The starting design is a nanobody (VHH) that rests its three CDRs and part of its framework against UPF0125 protein F4X98_04180, from Gammaproteobacteria. All structures and binding outcomes described here are computed, and none has been measured.

Target sequence: MKIELVHTDADGTRTACVDVPVGTTVADAVAVSRFAGKGAAAFAVYGRPVRHDRILEEGDRVELLSELLVDPKDARRMRAVHQGSGKETPMKRGAK

Starting design: QVQLVESGGGLVQAGGSLRLSCAASGFTLSNYSNHWYRQAPGKEREWVAAIFAIRGLIHYADSVKGRFTISRDNAKNTVYLQMNSLKPEDTAVYYCNVLRVISDYSITRYWGQGTQVTVSS

Predicted structure:
């Protein structure tokens, strides 16, 4: 199963393609790629945030998002799922 | 205390074999995806082989397929990498890594200290 990975940081955008077994999760597909160990703040598939344990499908494109590039609305939703609502982070103010 | 300890590295001639071990303590290996990585001097770390937590799927990098075999002994809480038909380009520090997804933002990941493998011509 072929999965495309895209990593964007301050230095630009890089892509990789991995061939993984059917049933591979987002987290494991990233782990087998050259992007393993990158400090991604979130993962997205087709522009929508996904859980790290999302089962991938043939031809899926996984976006590795840094904290600086995550939409504040999506970042707030992800934090609420993990820890519940709390004080807002600078990331919400830095969405510009 | 959580630990991963690699062993079995060494110096071997091209065409030879080595078996690496990664013994885990403080957690159960089979609850995690178990990965081997390697890093040669001056290069970025590259992925080698895995046993995924989901359904125990086994996967290899193309550069090692047919030469390397990953396995796990749950009774010993140890993962192995059998390396056959070794080439000089397999020379690297080999690292054991485990990964488990807890939530959208939370991955538990542990690294071993690494074990040196040197393959001479």
């Amino acid at each position: 199963m072929k999965i495309e990975l895209v990593h964007t940081d301050a230095d630009g955008t890089r892509t990789a393609c991995v061939d993984v077994p059917v049933g591979t999760t987002v987290a494991d597909a990233v782990a087998v790629s050259r992007f393993a160990g990158k400090g991604a703040a979130a993962f997205a598939v087709y522009g929508r945030p996904v859980r790290h344990d999302r089962i991938l499908e043939e031809g899926d494109r996984v976006e590795l998002l840094s904290e600086l590039l995550v939409d504040p609305k999506d970042a707030r939703r992800m934090r609420a799922v993990h820890q519940g609502s709390g004080k807002e982070t600078p990331m919400k103010r830095g969405a510009k | 205390q959580v630990q991963l300890v690699e062993s079995g590295g060494g110096l071997v001639q091209a065409g030879g074999s080595l078996r690496l071990s990664c013994a885990a303590s403080g957690f159960t290996l089979s609850n995690y995806s178990n990965h081997w990585y390697r890093q040669a001097p001056g290069k970025e770390r590259e992925w080698v082989a895995a046993i995924f937590a989901i359904r125990g799927l086994i996967h290899y990098a193309d550069s090692v397929k047919g030469r390397f075999t990953i396995s796990r002994d749950n009774a010993k809480n140890t993962v192995y990498l059998q390396m056959n038909s070794l080439k000089p380009e397999d020379t690297a520090v080999y690292y054991c890594n485990v990964l488990r997804v807890i939530s959208d933002y939370s991955i538990t990941r542990y690294w071993g200290q690494g074990t040196q493998v040197t393959v001479s011509s």

Residues are numbered sequentially along each chain, not by an antibody scheme. On a short target helix, binder S33 and H35 hydrogen bond to target D28, while framework residues Y37 and W47 meet target A31 and V32. CDR2 lies along target D19 to T24, and CDR3 reaches target R51, H52 and M78.

The first variant carries Y105→Q in CDR3, where the tyrosine rests against target M78. The edit is predicted to diminish binding, and the starting design stays. The variant cannot be placed reliably on the target, so it is only an inference that glutamine lacks the packing surface the ring supplied.

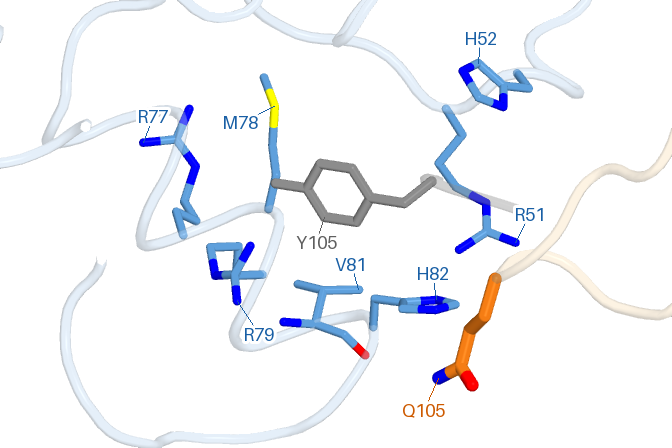
Y105→Q near target R51, H52 and M78, overlaid on the earlier pose, with the old side chain gray, the new one orange and target residues blue. These views use one predicted model apiece and draw its polar contacts as dashes; the text follows the consensus of the predictions, so the two can differ.

L57→D replaces a CDR2 leucine that touches target P21 and G23. It is predicted to destabilize the complex severely and is dropped. No dependable pose emerges, but a carboxylate would probably lose water against this uncharged loop without finding a partner.

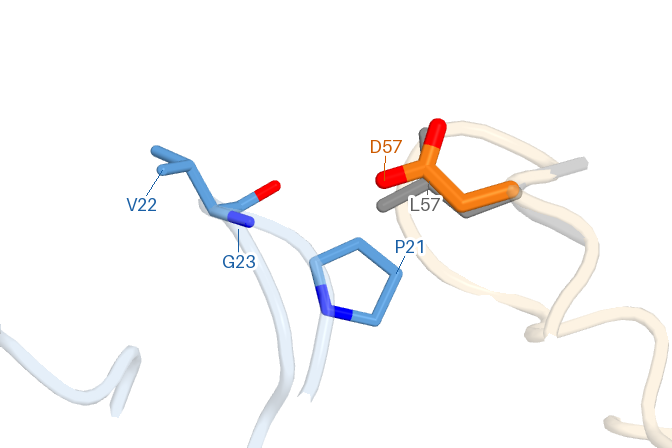
L57→D overlaid on the earlier pose, beside target P21, V22 and G23.

I102→P changes a CDR3 residue with no consistent target contact. The edit is predicted to be tolerated, with no gain, and is not kept. The proline also stays clear of the target, but the binder shifts: its I54 gains target T25 and its I107 gains target A27, while its H35 loses the hydrogen bond to target D28. The gains and losses may roughly cancel.

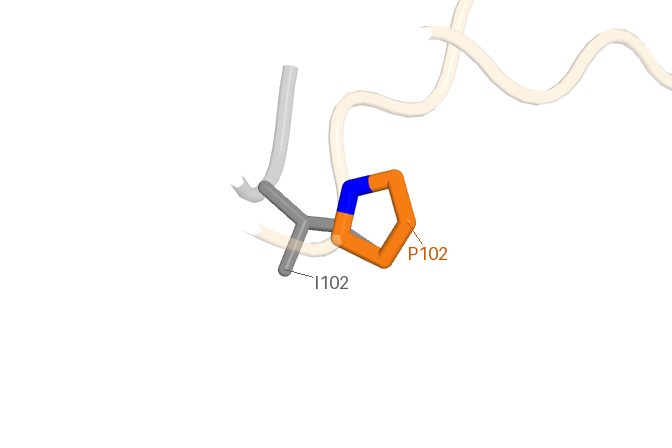
I102→P, with the old binder superimposed on the new pose.

Y105→F removes the hydroxyl from the tyrosine that lies against target M78. The predicted effect is neutral, so tyrosine remains. In a shifted pose, the phenylalanine packs against target V50 and R93, and its backbone hydrogen bonds to target H52. Taken with the glutamine result, this suggests that the ring matters more than the hydroxyl.

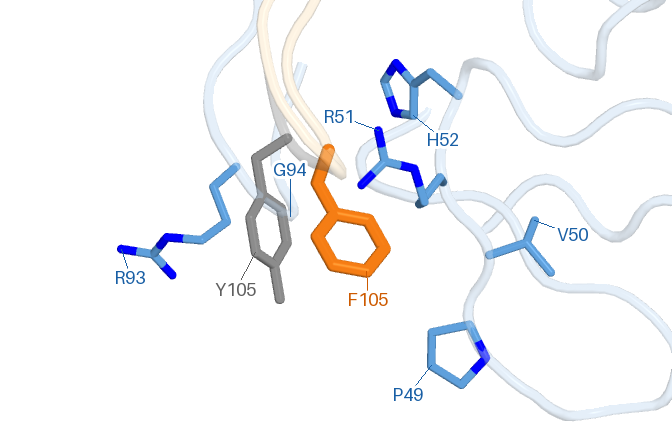
Y105→F in the new pose, with target P49, V50, R51, H52 and R93.

R100→F and T108→Q together change two CDR3 residues, neither in steady contact with the target. The variant is predicted to bind more tightly and becomes the best design so far. The new side chains make no lasting contact either. The pose moves, bringing binder H35 and L99 onto target A31 and binder I54 onto target T25, while binder F52 and L57 leave target P21. An indirect effect on loop shape is plausible, though neither edit can be credited alone.

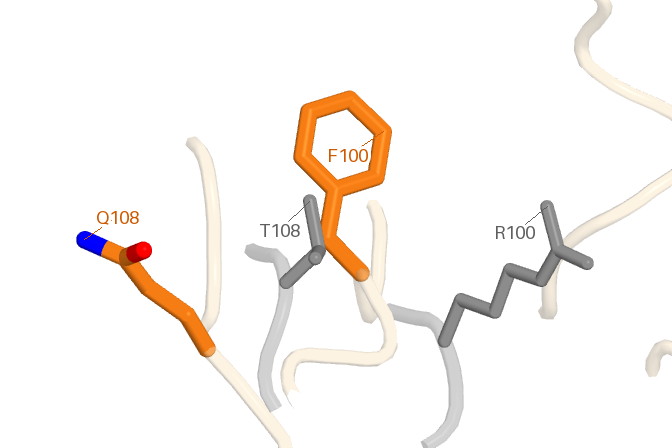
R100→F and T108→Q, with the old binder superimposed on the new pose.

On that background, F52→W is paired with R109→K. Binder F52, in CDR2, sits against target T24, D28 and V32, and binder R109, in CDR3, hydrogen bonds to the backbone of target A36. The pair is predicted to be very damaging and is discarded. There is no trustworthy pose to inspect. Tryptophan may be too bulky beside the helix, or lysine may fail to replace arginine's hydrogen bonding.

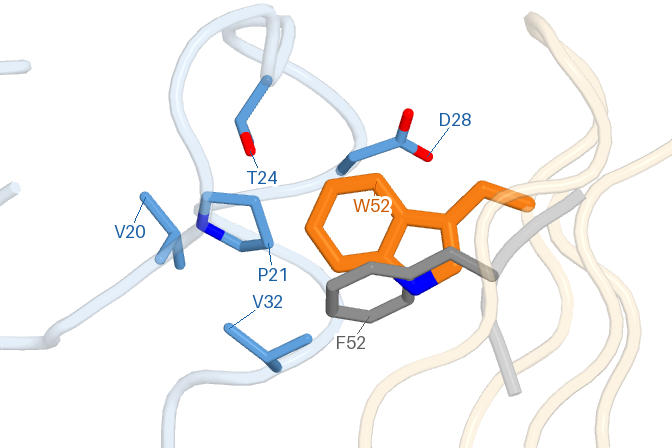
F52→W among target P21, T24, D28 and V32.

Y105→K replaces the tyrosine that, in the best design so far, lies along target P49, V50 and R51. The predicted effect is strongly negative, and the edit is not kept. The variant finds no well-defined placement. As with glutamine, losing the ring is a likely cost, and a positive charge near target R51 could add to it.

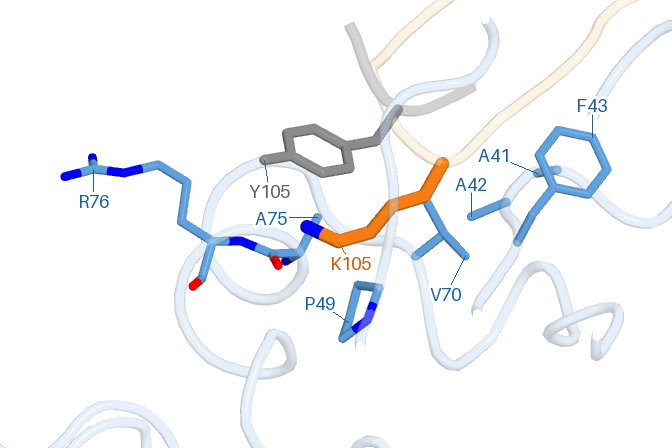
Y105→K overlaid on the earlier pose, with target F43, P49, V70 and R76.

F52→L comes with D104→N. The phenylalanine contacts target T24, D28 and V32, while the CDR3 aspartate forms a salt bridge with target R51 and a backbone hydrogen bond with target H52. This variant is predicted to bind far more weakly and is set aside. Its pose is uncertain. Asparagine cannot form the salt bridge, and leucine may cover the helix less well than a flat ring, so either edit could be responsible.

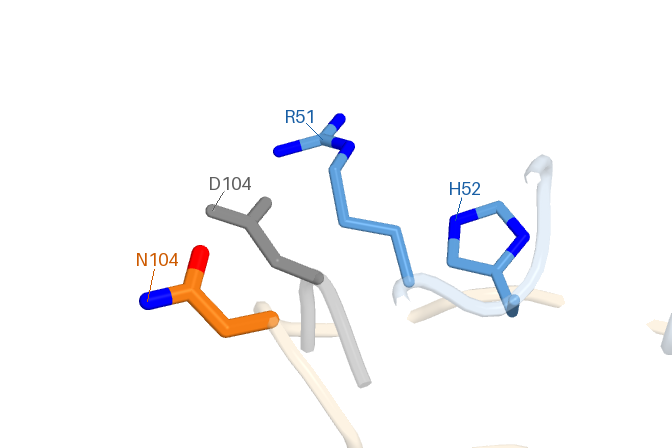
D104→N overlaid on the earlier pose, next to target R51 and H52.

S106→I changes a CDR3 serine that only grazes target A41 and H52. The edit is predicted to boost binding greatly and is carried forward. The isoleucine itself just brushes target A40, A41, A42 and E67, but its neighbors settle differently. Binder I107 gains packing on target A41, binder Q108 meets target G39, and binder R109 trades its hydrogen bond to the backbone of target A36 for one to target G37. A β-branched residue favors an extended backbone, which may help align this part of CDR3 with the target strand.

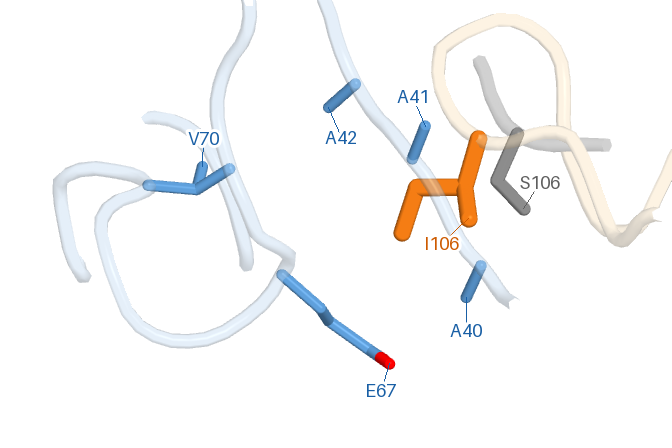
S106→I with target A40, A41, A42, E67 and V70.

I54→R replaces a CDR2 isoleucine that leans on target T25. Predicted binding is essentially unchanged, and isoleucine stays. The pose shifts, and the arginine keeps target T25, hydrogen bonds to the backbone of target G23 and reaches target I55, A95 and K96. The added contacts bring no evident benefit, perhaps because several involve the end of the target chain, which may be mobile.

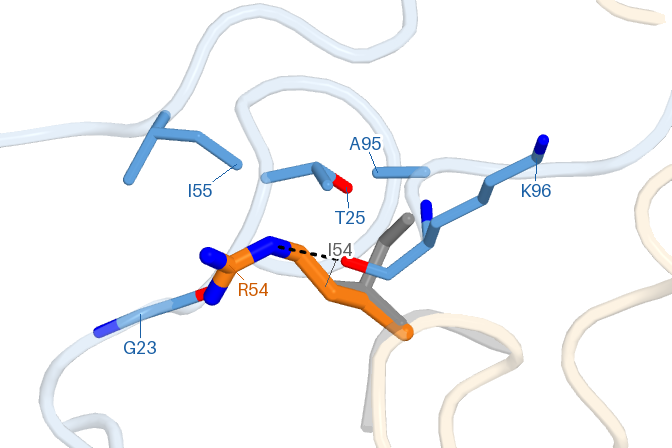
I54→R in the new pose, with target G23, T25, I55, A95 and K96.

D104→E lengthens the acidic side chain that pairs with target R51 and touches target V81. It is predicted to be tolerated but offers no advantage, so it is not adopted. Glutamate preserves both the salt bridge and the backbone hydrogen bond to target H52, although binder Y105 loses target P49. Charge appears to matter more here than exact length.

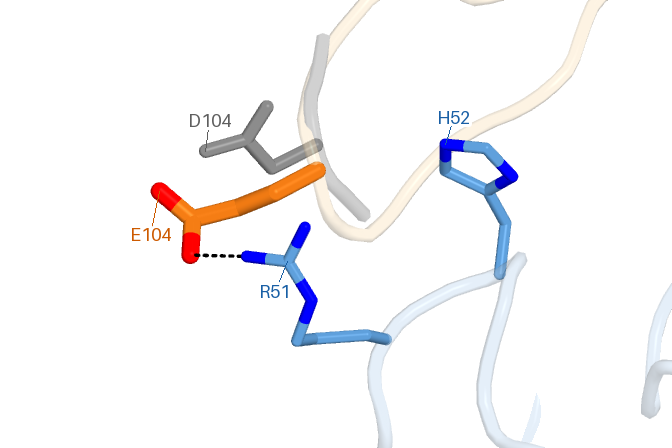
D104→E in the new pose, beside target R51 and H52.

H59→D is combined with I107→V. The CDR2 histidine hydrogen bonds to the backbone of target D19 and contacts target V20 and P21. The CDR3 isoleucine pairs its backbone with target A41 and nestles against target A41, F43 and H52. The combination is predicted to diminish binding sharply and is dropped. With no reliable pose, the cause is open: aspartate may be repelled by target D19, and valine may leave its site underfilled.

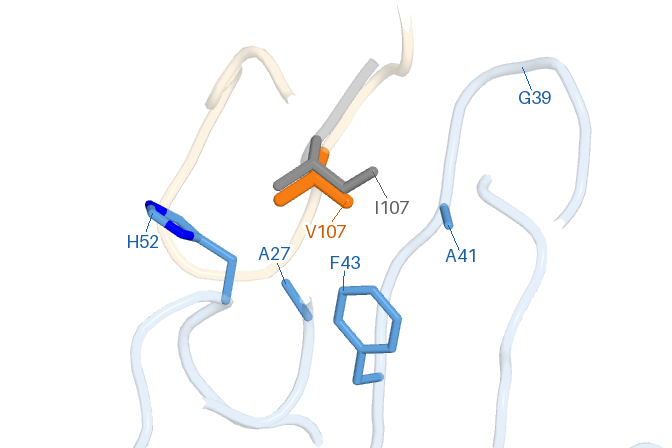
I107→V overlaid on the earlier pose, among target A27, A41, F43 and H52.

S103→R and D104→G alter adjacent CDR3 residues. The serine skims target H52, and the aspartate holds target R51 and the backbone of target H52. The edits are predicted to destabilize the complex substantially and are not kept. The arginine contacts target E88, while the glycine makes only a glancing contact with target F43. The salt bridge and backbone bond are gone, and in the shifted pose binder Y105 leaves target P49 and V50 and binder H35 loses its bond to target D28. Loss of the acid would fit the other results at position 104, but the arginine may contribute too.

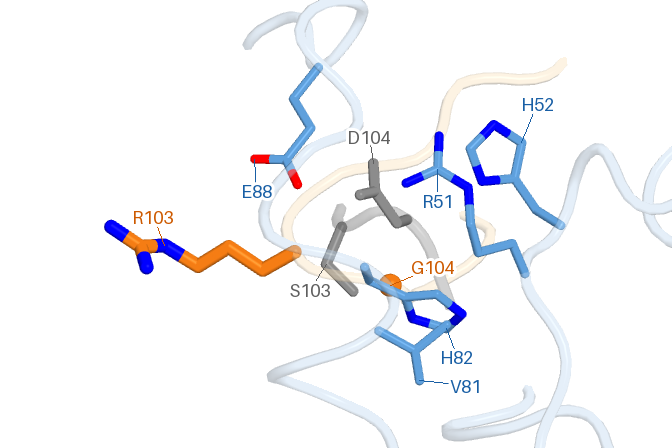
S103→R and D104→G with target R51, H52, V81, H82 and E88.

I54→V and S103→D change the isoleucine on target T25 and the serine at the edge of target H52. The predicted effect is negligible, and the best design so far stands. Valine still reaches target T25, and aspartate touches target H52 as lightly as serine did. Both positions seem to allow some latitude.

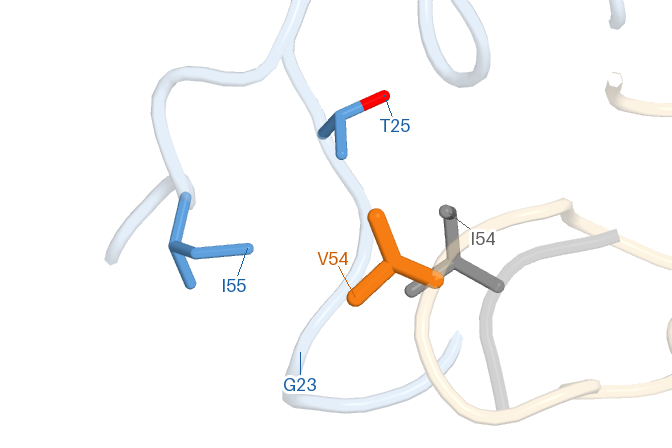
I54→V near target G23, T25 and I55.

R109→Y replaces an arginine that now hydrogen bonds to the backbone of target G37 and G39 and lies against target G37 and K38. The edit is predicted to be advantageous and is kept. Tyrosine retains the backbone pairing with target G39 and spreads over target A36, G37, K38 and A41, while binder W111 loses target K38. A flat ring probably suits the exposed backbone and small side chains here, and removing a positive charge beside the target's lysine may also help.

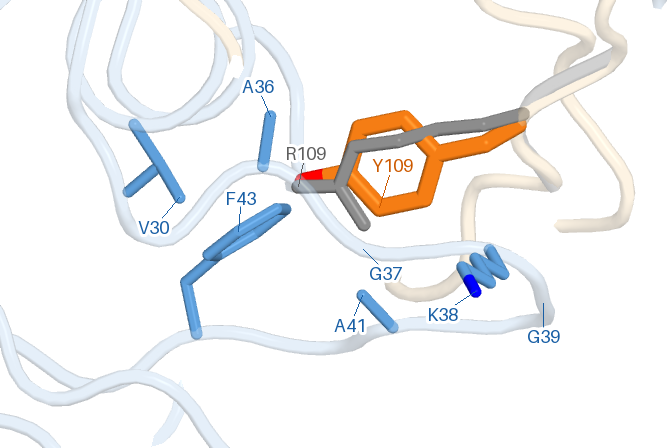
R109→Y in the new pose, with target A36, G37, K38, G39 and A41.

H59→W and I107→M change the histidine along target D19, V20 and P21 and the isoleucine against target A41, F43 and H52. The variant is predicted to bind more weakly and is not adopted. Both new residues keep the hydrogen bonds to the target backbone. Tryptophan adds packing on target D19, and methionine packs on target A27 in place of A41. Elsewhere, binder F52 loses target T24, and binder Y109 gains target A31 but loses target K38 and A41. The new shapes may disturb neighboring contacts, though the two edits cannot be separated.

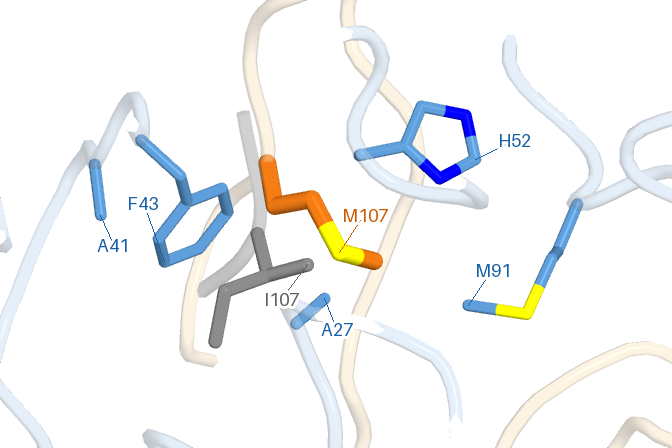
I107→M among target A27, A41, F43, H52 and M91.

The best design overall carries R100→F, S106→I, T108→Q and R109→Y, all in CDR3. It is predicted to bind far more tightly than the starting design. Its interface is modelled with confidence, and in it binder I106 packs against target V70 and D74.

Final design: QVQLVESGGGLVQAGGSLRLSCAASGFTLSNYSNHWYRQAPGKEREWVAAIFAIRGLIHYADSVKGRFTISRDNAKNTVYLQMNSLKPEDTAVYYCNVLFVISDYIIQYYWGQGTQVTVSS

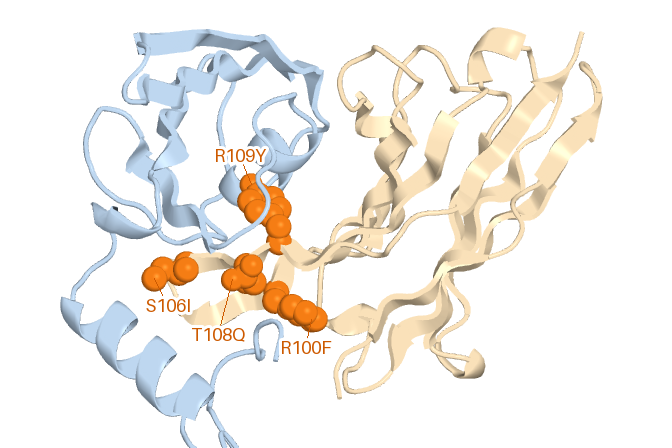
The whole final complex, with the target pale blue, the binder pale orange and the side chains that differ from the start as orange spheres.

Against this target, the predictions favor a CDR3 that pairs its backbone with target G39, A41 and H52. Along it they prefer an acid at binder position 104 for target R51, an aromatic ring at 105 for target P49 to R51, isoleucine over serine at 106, and tyrosine over arginine at 109 for the target's A36 to G39 loop. Binder F100 and Q108 are favored as a pair. Binder S33, H35, Y37, W47 and L99 hold the target helix through hydrogen bonds and packing, but were never varied. Binder F52, H59 and I107 look worth keeping, although each was changed only alongside another edit, while binder positions 54 and 102 appear more permissive. The predictions argue against an acid at binder position 57, a flexible polar side chain at 105, and combinations that remove the negative charge at 104.